Mutating a minibinder against a clostridial rubrerythrin domain

The target was a rubrerythrin diiron-binding domain-containing protein from Clostridium, possibly just one domain of it: MKQNGNEVLLKLQQGELDAVLVYRKLAELASSEEEKNVLLSIAADEGRHASIIREYSKEILKPCNKSSEEIEAAYKNLGKEKVFEMLINAEINGGPVYEKLGEEFPRLKEIAKDEIKHGNLLKGLIGKSNLN

The starting design was a 78-residue minibinder: EIEIEDMDDDELIKLAKEYMKKMPNDPFSKELKKELQRAEKKVKKDDGARFLLKKLLKYVKAMMDYQEYRGKRKSILN

Modelled complex:
Amino acid sequence: MKQNGNEVLLKLQQGELDAVLVYRKLAELASSEEEKNVLLSIAADEGRHASIIREYSKEILKPCNKSSEEIEAAYKNLGKEKVFEMLINAEINGGPVYEKLGEEFPRLKEIAKDEIKHGNLLKGLIGKSNLN
Amino acid sequence: EIEIEDMDDDELIKLAKEYMKKMPNDPFSKELKKELQRAEKKVKKDDGARFLLKKLLKYVKAMMDYQEYRGKRKSILN
């Protein structure tokens, strides 16, 4: 019988799986091969993050395409820069959550580190790579 | 209970306001409150803001649910 704490892990696991579809959708919309490859590398990382969480949750989940549909609509209505700024915000704010949960589930700290990496990669795609 | 993913804009706004009341005042929570408030104010004006608002709410819920779990775990073990 699963513990109440496992529900937190399952929600995060679902989010990582859904993010795979988000970044694959963005890769389909990419304006260059370089941009596409960066976005596909982030999508692959999201899948690996879901596998890391699954080691603790012990559950198999399937991705849902609702977030990818929302991102595609936002891309068409607002353009790449605004969408990537929102994604950078989401990636950065996930880091402290995974870091805190990493006190009990140590491998989640790997995910926290990758959130910073993804934010920096996305900044690079819109020309806002911060070298300072 | 309605999942955050399935909420409409009015439900998301209501939940964001509830979470901002409940969140602690440590430096991380303070920064997250600012981002949550910005996204909540944009959700009806900006088609893409719904994605960001849902993501931020899921992170706040994860932190709050984890803290509640830790509290209950301590109570059970005592």

The site was a mostly helical face of the target, where hydrophobic residues such as L12, I71, L87, A90, V97 and L101 lay among charged ones such as K11, K66, E70 and E104. The binder laid its third helix across this face, with its second helix and N-terminal loop also making contact. All structures and outcomes here are unverified predictions from a structural model, not measurements. Each variant was built on and compared with the template, the best design up to that point.

K54N changed a third-helix lysine that formed a salt bridge with target E70. The variant was one to drop, predicted to bind far worse. The model could no longer place the binder reliably. Asparagine is short and uncharged, so the likely cause was the missing ion pair.

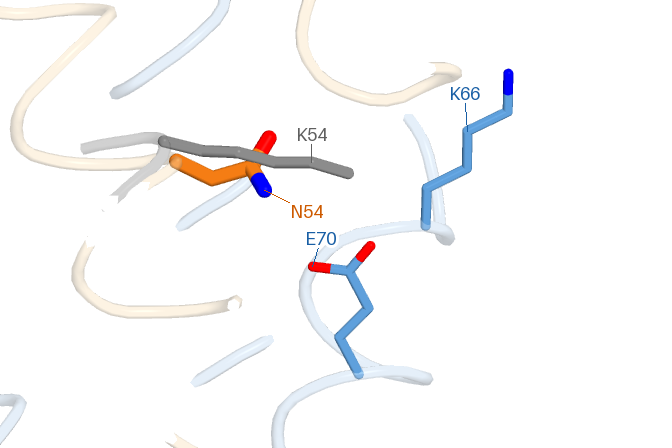
Binder K54N beside target K66 and E70, with the old side chain in gray, the new one in orange and target residues in blue. These views use one predicted model apiece and draw its polar contacts as dashes; the text goes by what most predictions agree on, which may be fewer bonds.

D46F replaced a loop aspartate that rested against target L78. Honestly, the mutant looked like a step backward in the prediction, and it was set aside. No dependable binding pose emerged. A phenyl ring next to leucine sounds reasonable, but this loop may not tolerate something both bulky and entirely nonpolar.

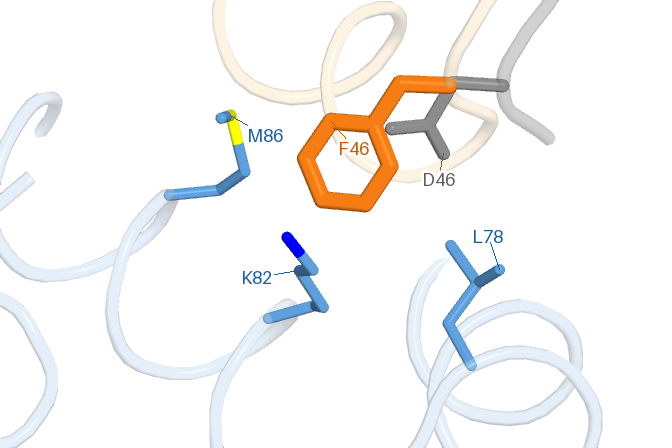
Binder D46F with target L78, K82 and M86.

F28L trimmed a second-helix phenylalanine that lay on target P96. The change seemed to help predicted binding, and it became the template. Leucine kept P96 and reached target K100. Elsewhere, binder Y59 gained a hydrogen bond to the backbone of target A90, and binder L32 and I4 met target V97 and K11, though a few other contacts lapsed. The smaller side chain probably let the helices settle more snugly.

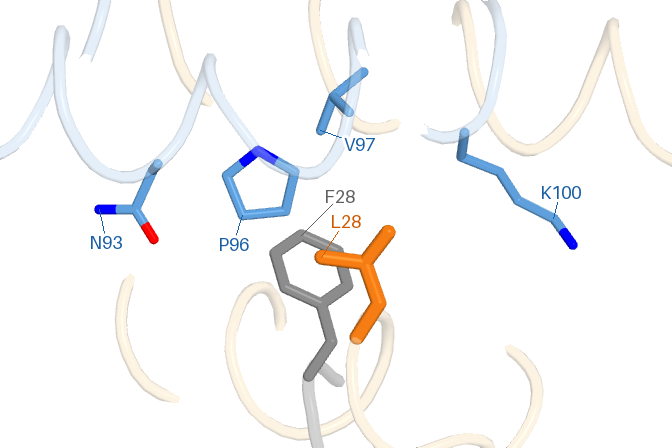
Binder F28L with target N93, P96, V97 and K100.

K55R altered a third-helix lysine that touched target A90. Carrying it, the binder was predicted to bind better than the template, so the mutation was kept. Arginine held on to A90, lay against target G15 and formed a salt bridge with target E16. Binder D46 and F51 also picked up target M86 and V22. The longer reach and broad guanidinium group presumably found an acid that lysine had missed.

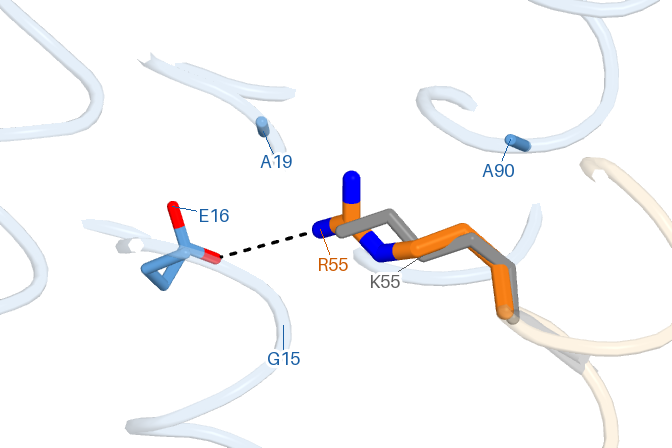
Binder K55R with target G15, E16, A19 and A90.

E35W replaced a second-helix glutamate that hydrogen-bonded to target N89 and leaned on target N93. This variant was discarded, its predicted binding much poorer. Its placement on the target became uncertain. An indole probably could neither fit beside these asparagines nor accept the hydrogen bond that glutamate had.

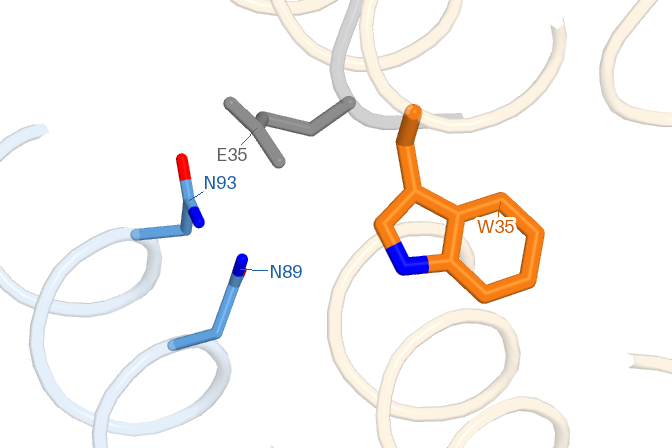
Binder E35W, overlaid on the template's pose, with target N89 and N93.

E5M changed an N-terminal loop glutamate that touched target C64, hydrogen-bonded to target S67 and sat against the like-charged target D18. The mutant looked like a big step backward in the model and was rejected. Methionine contacted target Q14 and C64, but the hydrogen bond went, as did a salt bridge from binder R50 to target E70. Relieving the repulsion was not enough, perhaps because this largely polar spot disfavors a greasy side chain.

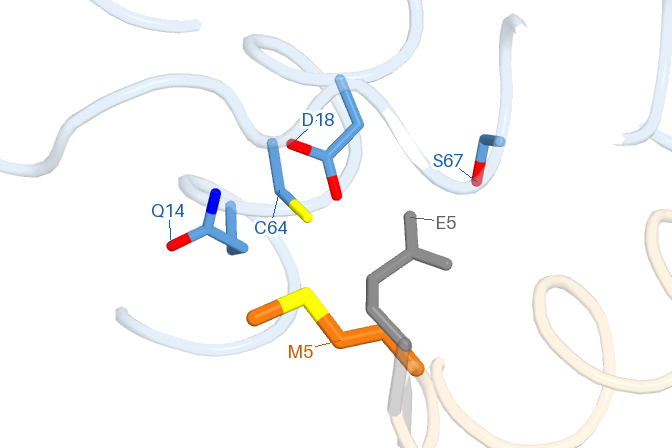
Binder E5M with target Q14, D18, C64 and S67.

D6L+F51W+Y69N changed three binder positions at once. D6 had formed a salt bridge with target K66, F51 had sat among target V22, S67, I71 and L87, and Y69 had touched target N4, G5 and V8 while hydrogen-bonding to E104. The combination seemed to hurt predicted binding badly and was not kept. L6 touched K66 without an ion pair, W51 traded V22 for A90, and N69 only grazed N4 and G5. This variant alone could not say which mutation was responsible.

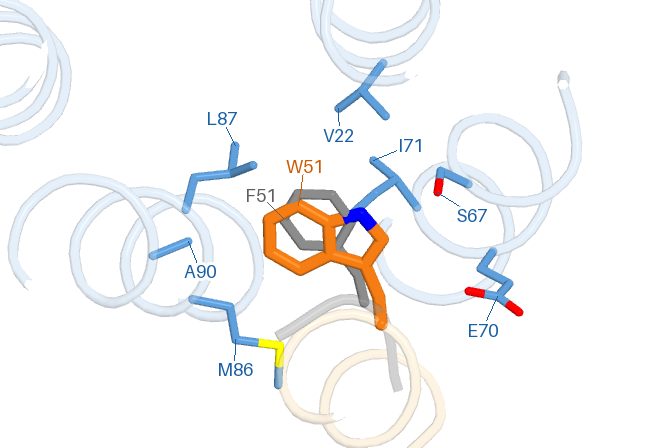
Binder F51W with target V22, S67, E70, I71, M86, L87 and A90.

D46H returned to the loop aspartate, which now lay against target M86. With histidine there, the binder was expected to bind about like the template, which stayed in place. H46 only brushed target L78, and binder D47 lost touch with target A74. Set beside the phenylalanine, this suggested that a polar ring was tolerated but added little.

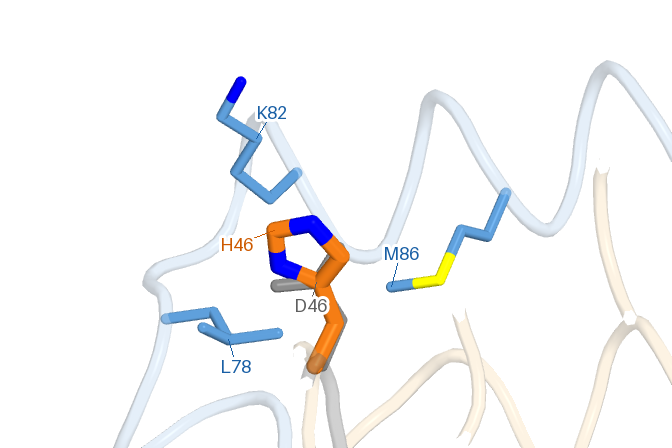
Binder D46H with target L78, K82 and M86.

Y66E replaced a third-helix tyrosine nestled among target V8, L101, E104 and F105. The variant was dropped, with far weaker binding predicted. The model found no convincing arrangement for the complex. Glutamate would strip the aromatic cover from a hydrophobic patch and put a negative charge next to E104, and either could account for the loss.

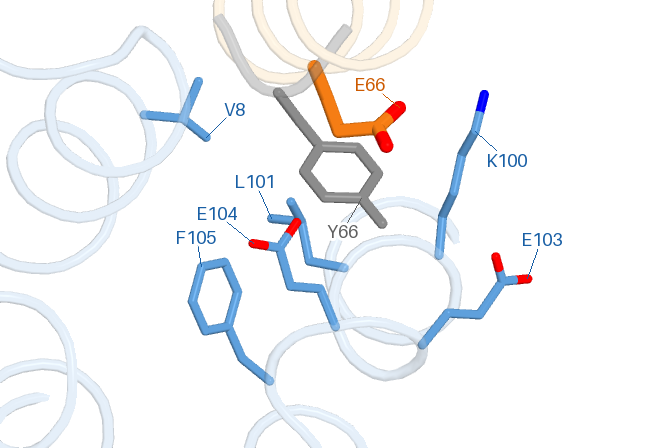
Binder Y66E with target V8, K100, L101, E103, E104 and F105.

L32F enlarged a second-helix leucine that rested on target V97. In the prediction, the mutant looked like a serious setback, and it was left behind. Phenylalanine touched both V97 and target N93, but binder E35, D46 and F51 lost their contacts with target N93, M86 and V22, respectively. The ring may have acted as a wedge, shifting the rest of the binder.

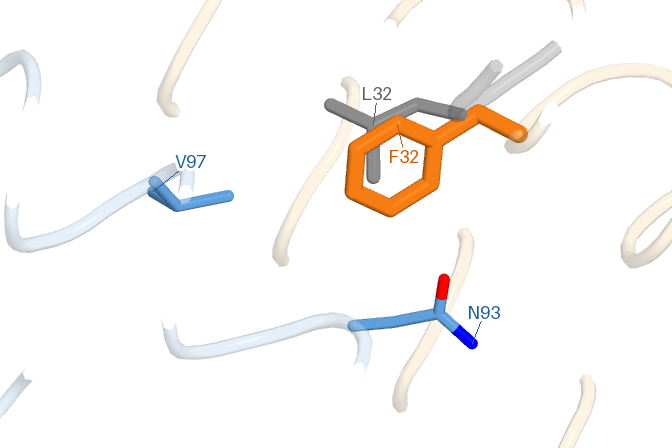
Binder L32F with target N93 and V97.

R73Y changed an arginine late in the third helix that formed a salt bridge with target E104. The change seemed to hurt computed binding, so the arginine stayed. Tyrosine found no lasting partner on the target, and the cost most likely came from giving up the charge pair.

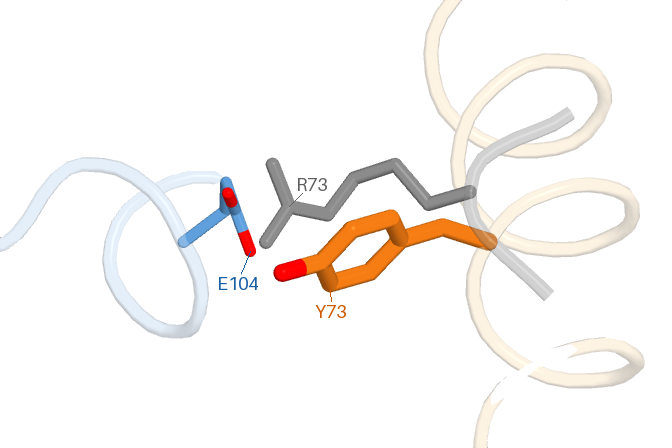
Binder R73Y with target E104.

K58Q altered a third-helix lysine that lay against target K11 and formed a salt bridge with target D18. Carrying this mutation, the binder was predicted to bind better, and it became the new template. Glutamine kept the K11 contact without the bridge, while binder E5 gained target Q14 and lost its hydrogen bond to target S67. The contacts did not clearly explain the gain, though removing a positive charge beside K11 may have outweighed the lost pair.

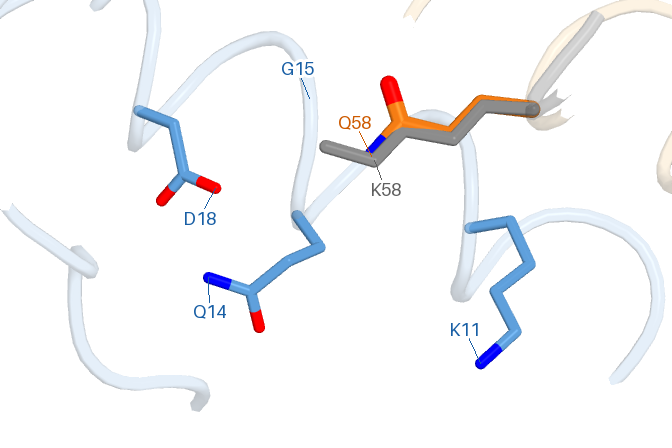
Binder K58Q with target K11, Q14, G15 and D18.

I4T replaced an N-terminal loop isoleucine that leaned on target K11. The variant was predicted to bind worse and was dropped. Threonine made no consistent contact, and binder K61 also came away from K11. The larger, nonpolar isoleucine probably did better at covering the aliphatic stem of that lysine.

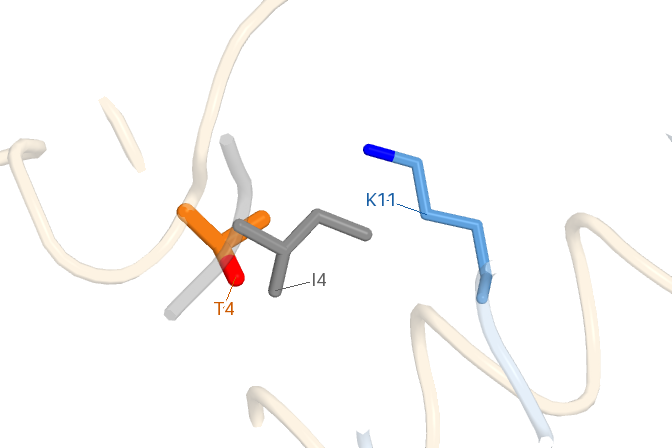
Binder I4T with target K11.

E31R reversed the charge of a second-helix glutamate that had no regular partner on the target. Honestly, the mutant looked like a wash in the model, and the template stood. Arginine merely skimmed target I92, N93 and P96, none of which offered it a countercharge.

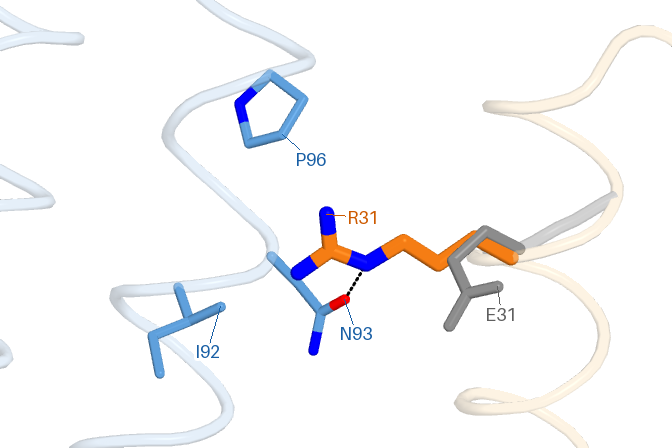
Binder E31R with target I92, N93 and P96.

E5Q+D46N+G48A neutralized two binder acids and added a methyl group in the third helix. E5 had touched target Q14 and C64, close to the like-charged D18. D46 had only light contact with target L78 and M86, as did G48 with those residues and A74. Together the changes seemed to help predicted binding, and all were carried forward.

Q5 kept Q14 and C64 without the repulsion, and unlike the earlier methionine it remained polar. N46 stayed peripheral, while A48 fitted against target V83 and M86. Binder L52 also reached M86, and binder R70 paired with target E103, although binder R50 lost its bridge to target E70. Charge relief, closer packing and alanine's preference for a helix were all plausible contributors, but none was tested alone.

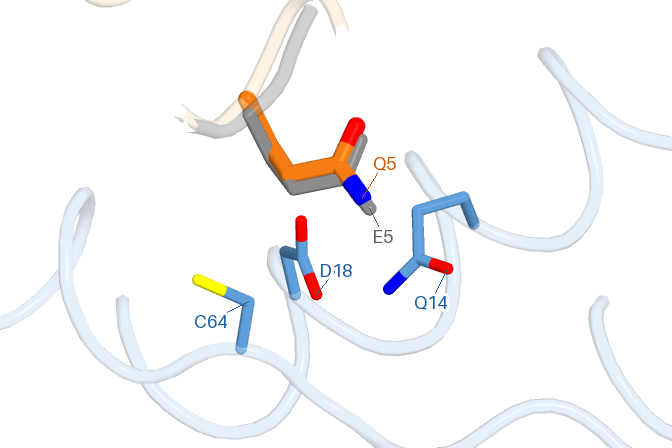
Binder E5Q with target Q14, D18 and C64.

E35Q revisited the glutamate that hydrogen-bonded to target N89 and touched target N93. With glutamine, the binder was expected to bind much like the template, and the mutation was not adopted. Both contacts survived, though the bridge from binder R70 to target E103 did not. Taken with the tryptophan, this suggested that size and hydrogen bonding mattered here more than charge.

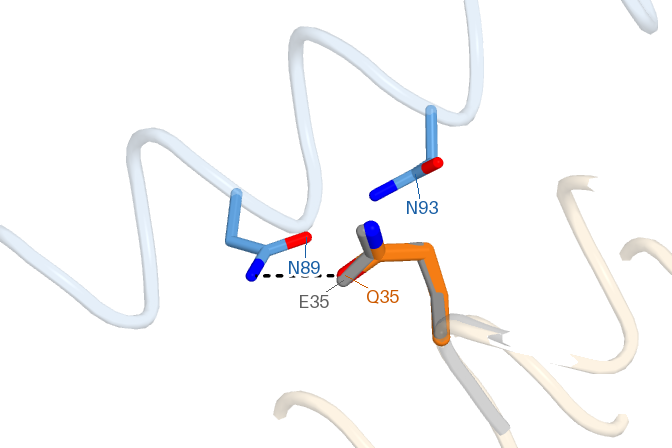
Binder E35Q with target N89 and N93.

Y69N, now on its own, shortened the tyrosine that touched target V8 and hydrogen-bonded to target E104. The variant brought no real predicted gain or loss, and the template was retained. Asparagine kept just a glancing contact with V8, and binder R70 again lost target E103. The tyrosine thus appeared dispensable, which pointed to D6L, F51W or both in the earlier triple mutant, although the template had changed since.

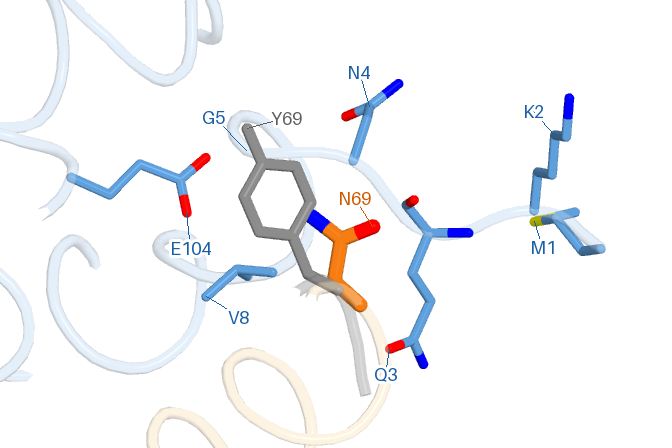
Binder Y69N with target M1, K2, Q3, N4, G5, V8 and E104.

The best design overall carried E5Q+F28L+D46N+G48A+K55R+K58Q. It was predicted to bind far better than the starting design, with a confidently modelled interface: EIEIQDMDDDELIKLAKEYMKKMPNDPLSKELKKELQRAEKKVKKNDAARFLLKRLLQYVKAMMDYQEYRGKRKSILN

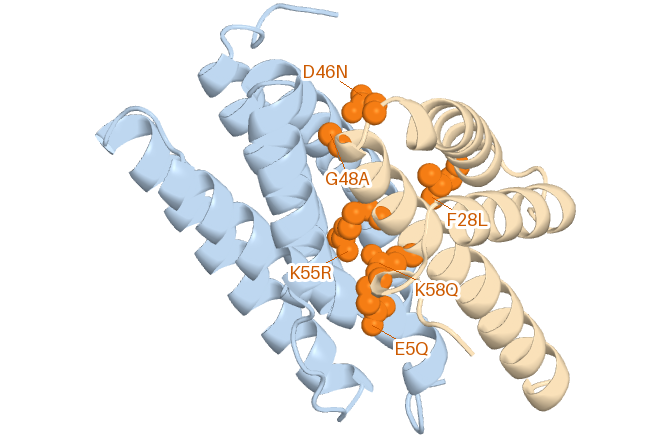
The whole final complex, with the target in pale blue, the binder in pale orange and side chains that differ from the start as orange spheres.

For this target, the predictions favored a third helix presenting large hydrophobic side chains. Binder Y66 covered target V8, L101 and F105, and binder F51 sat among target V22, I71 and L87. Binder Y59 lay across target L12 and V97, though it was never varied. On the second helix, leucine was preferred to phenylalanine at both 28 and 32, facing target P96 and V97.

Around that core, the predictions favored positive charge at binder 54, 55 and 73, toward target E70, E16 and E104, with arginine ahead of lysine at 55. Near target K11 they preferred isoleucine at binder 4 and neutral glutamine at 58. Position 35 took either glutamate or glutamine to hydrogen-bond with target N89. Glutamine at 5, asparagine at 46 and alanine at 48 were supported only as a set, while 31 and 69 seemed permissive. The things to avoid, by these predictions, were bulky aromatics at 32 and 35, phenylalanine at 46, methionine at 5, an acid at 66 and loss of the lysine at 54.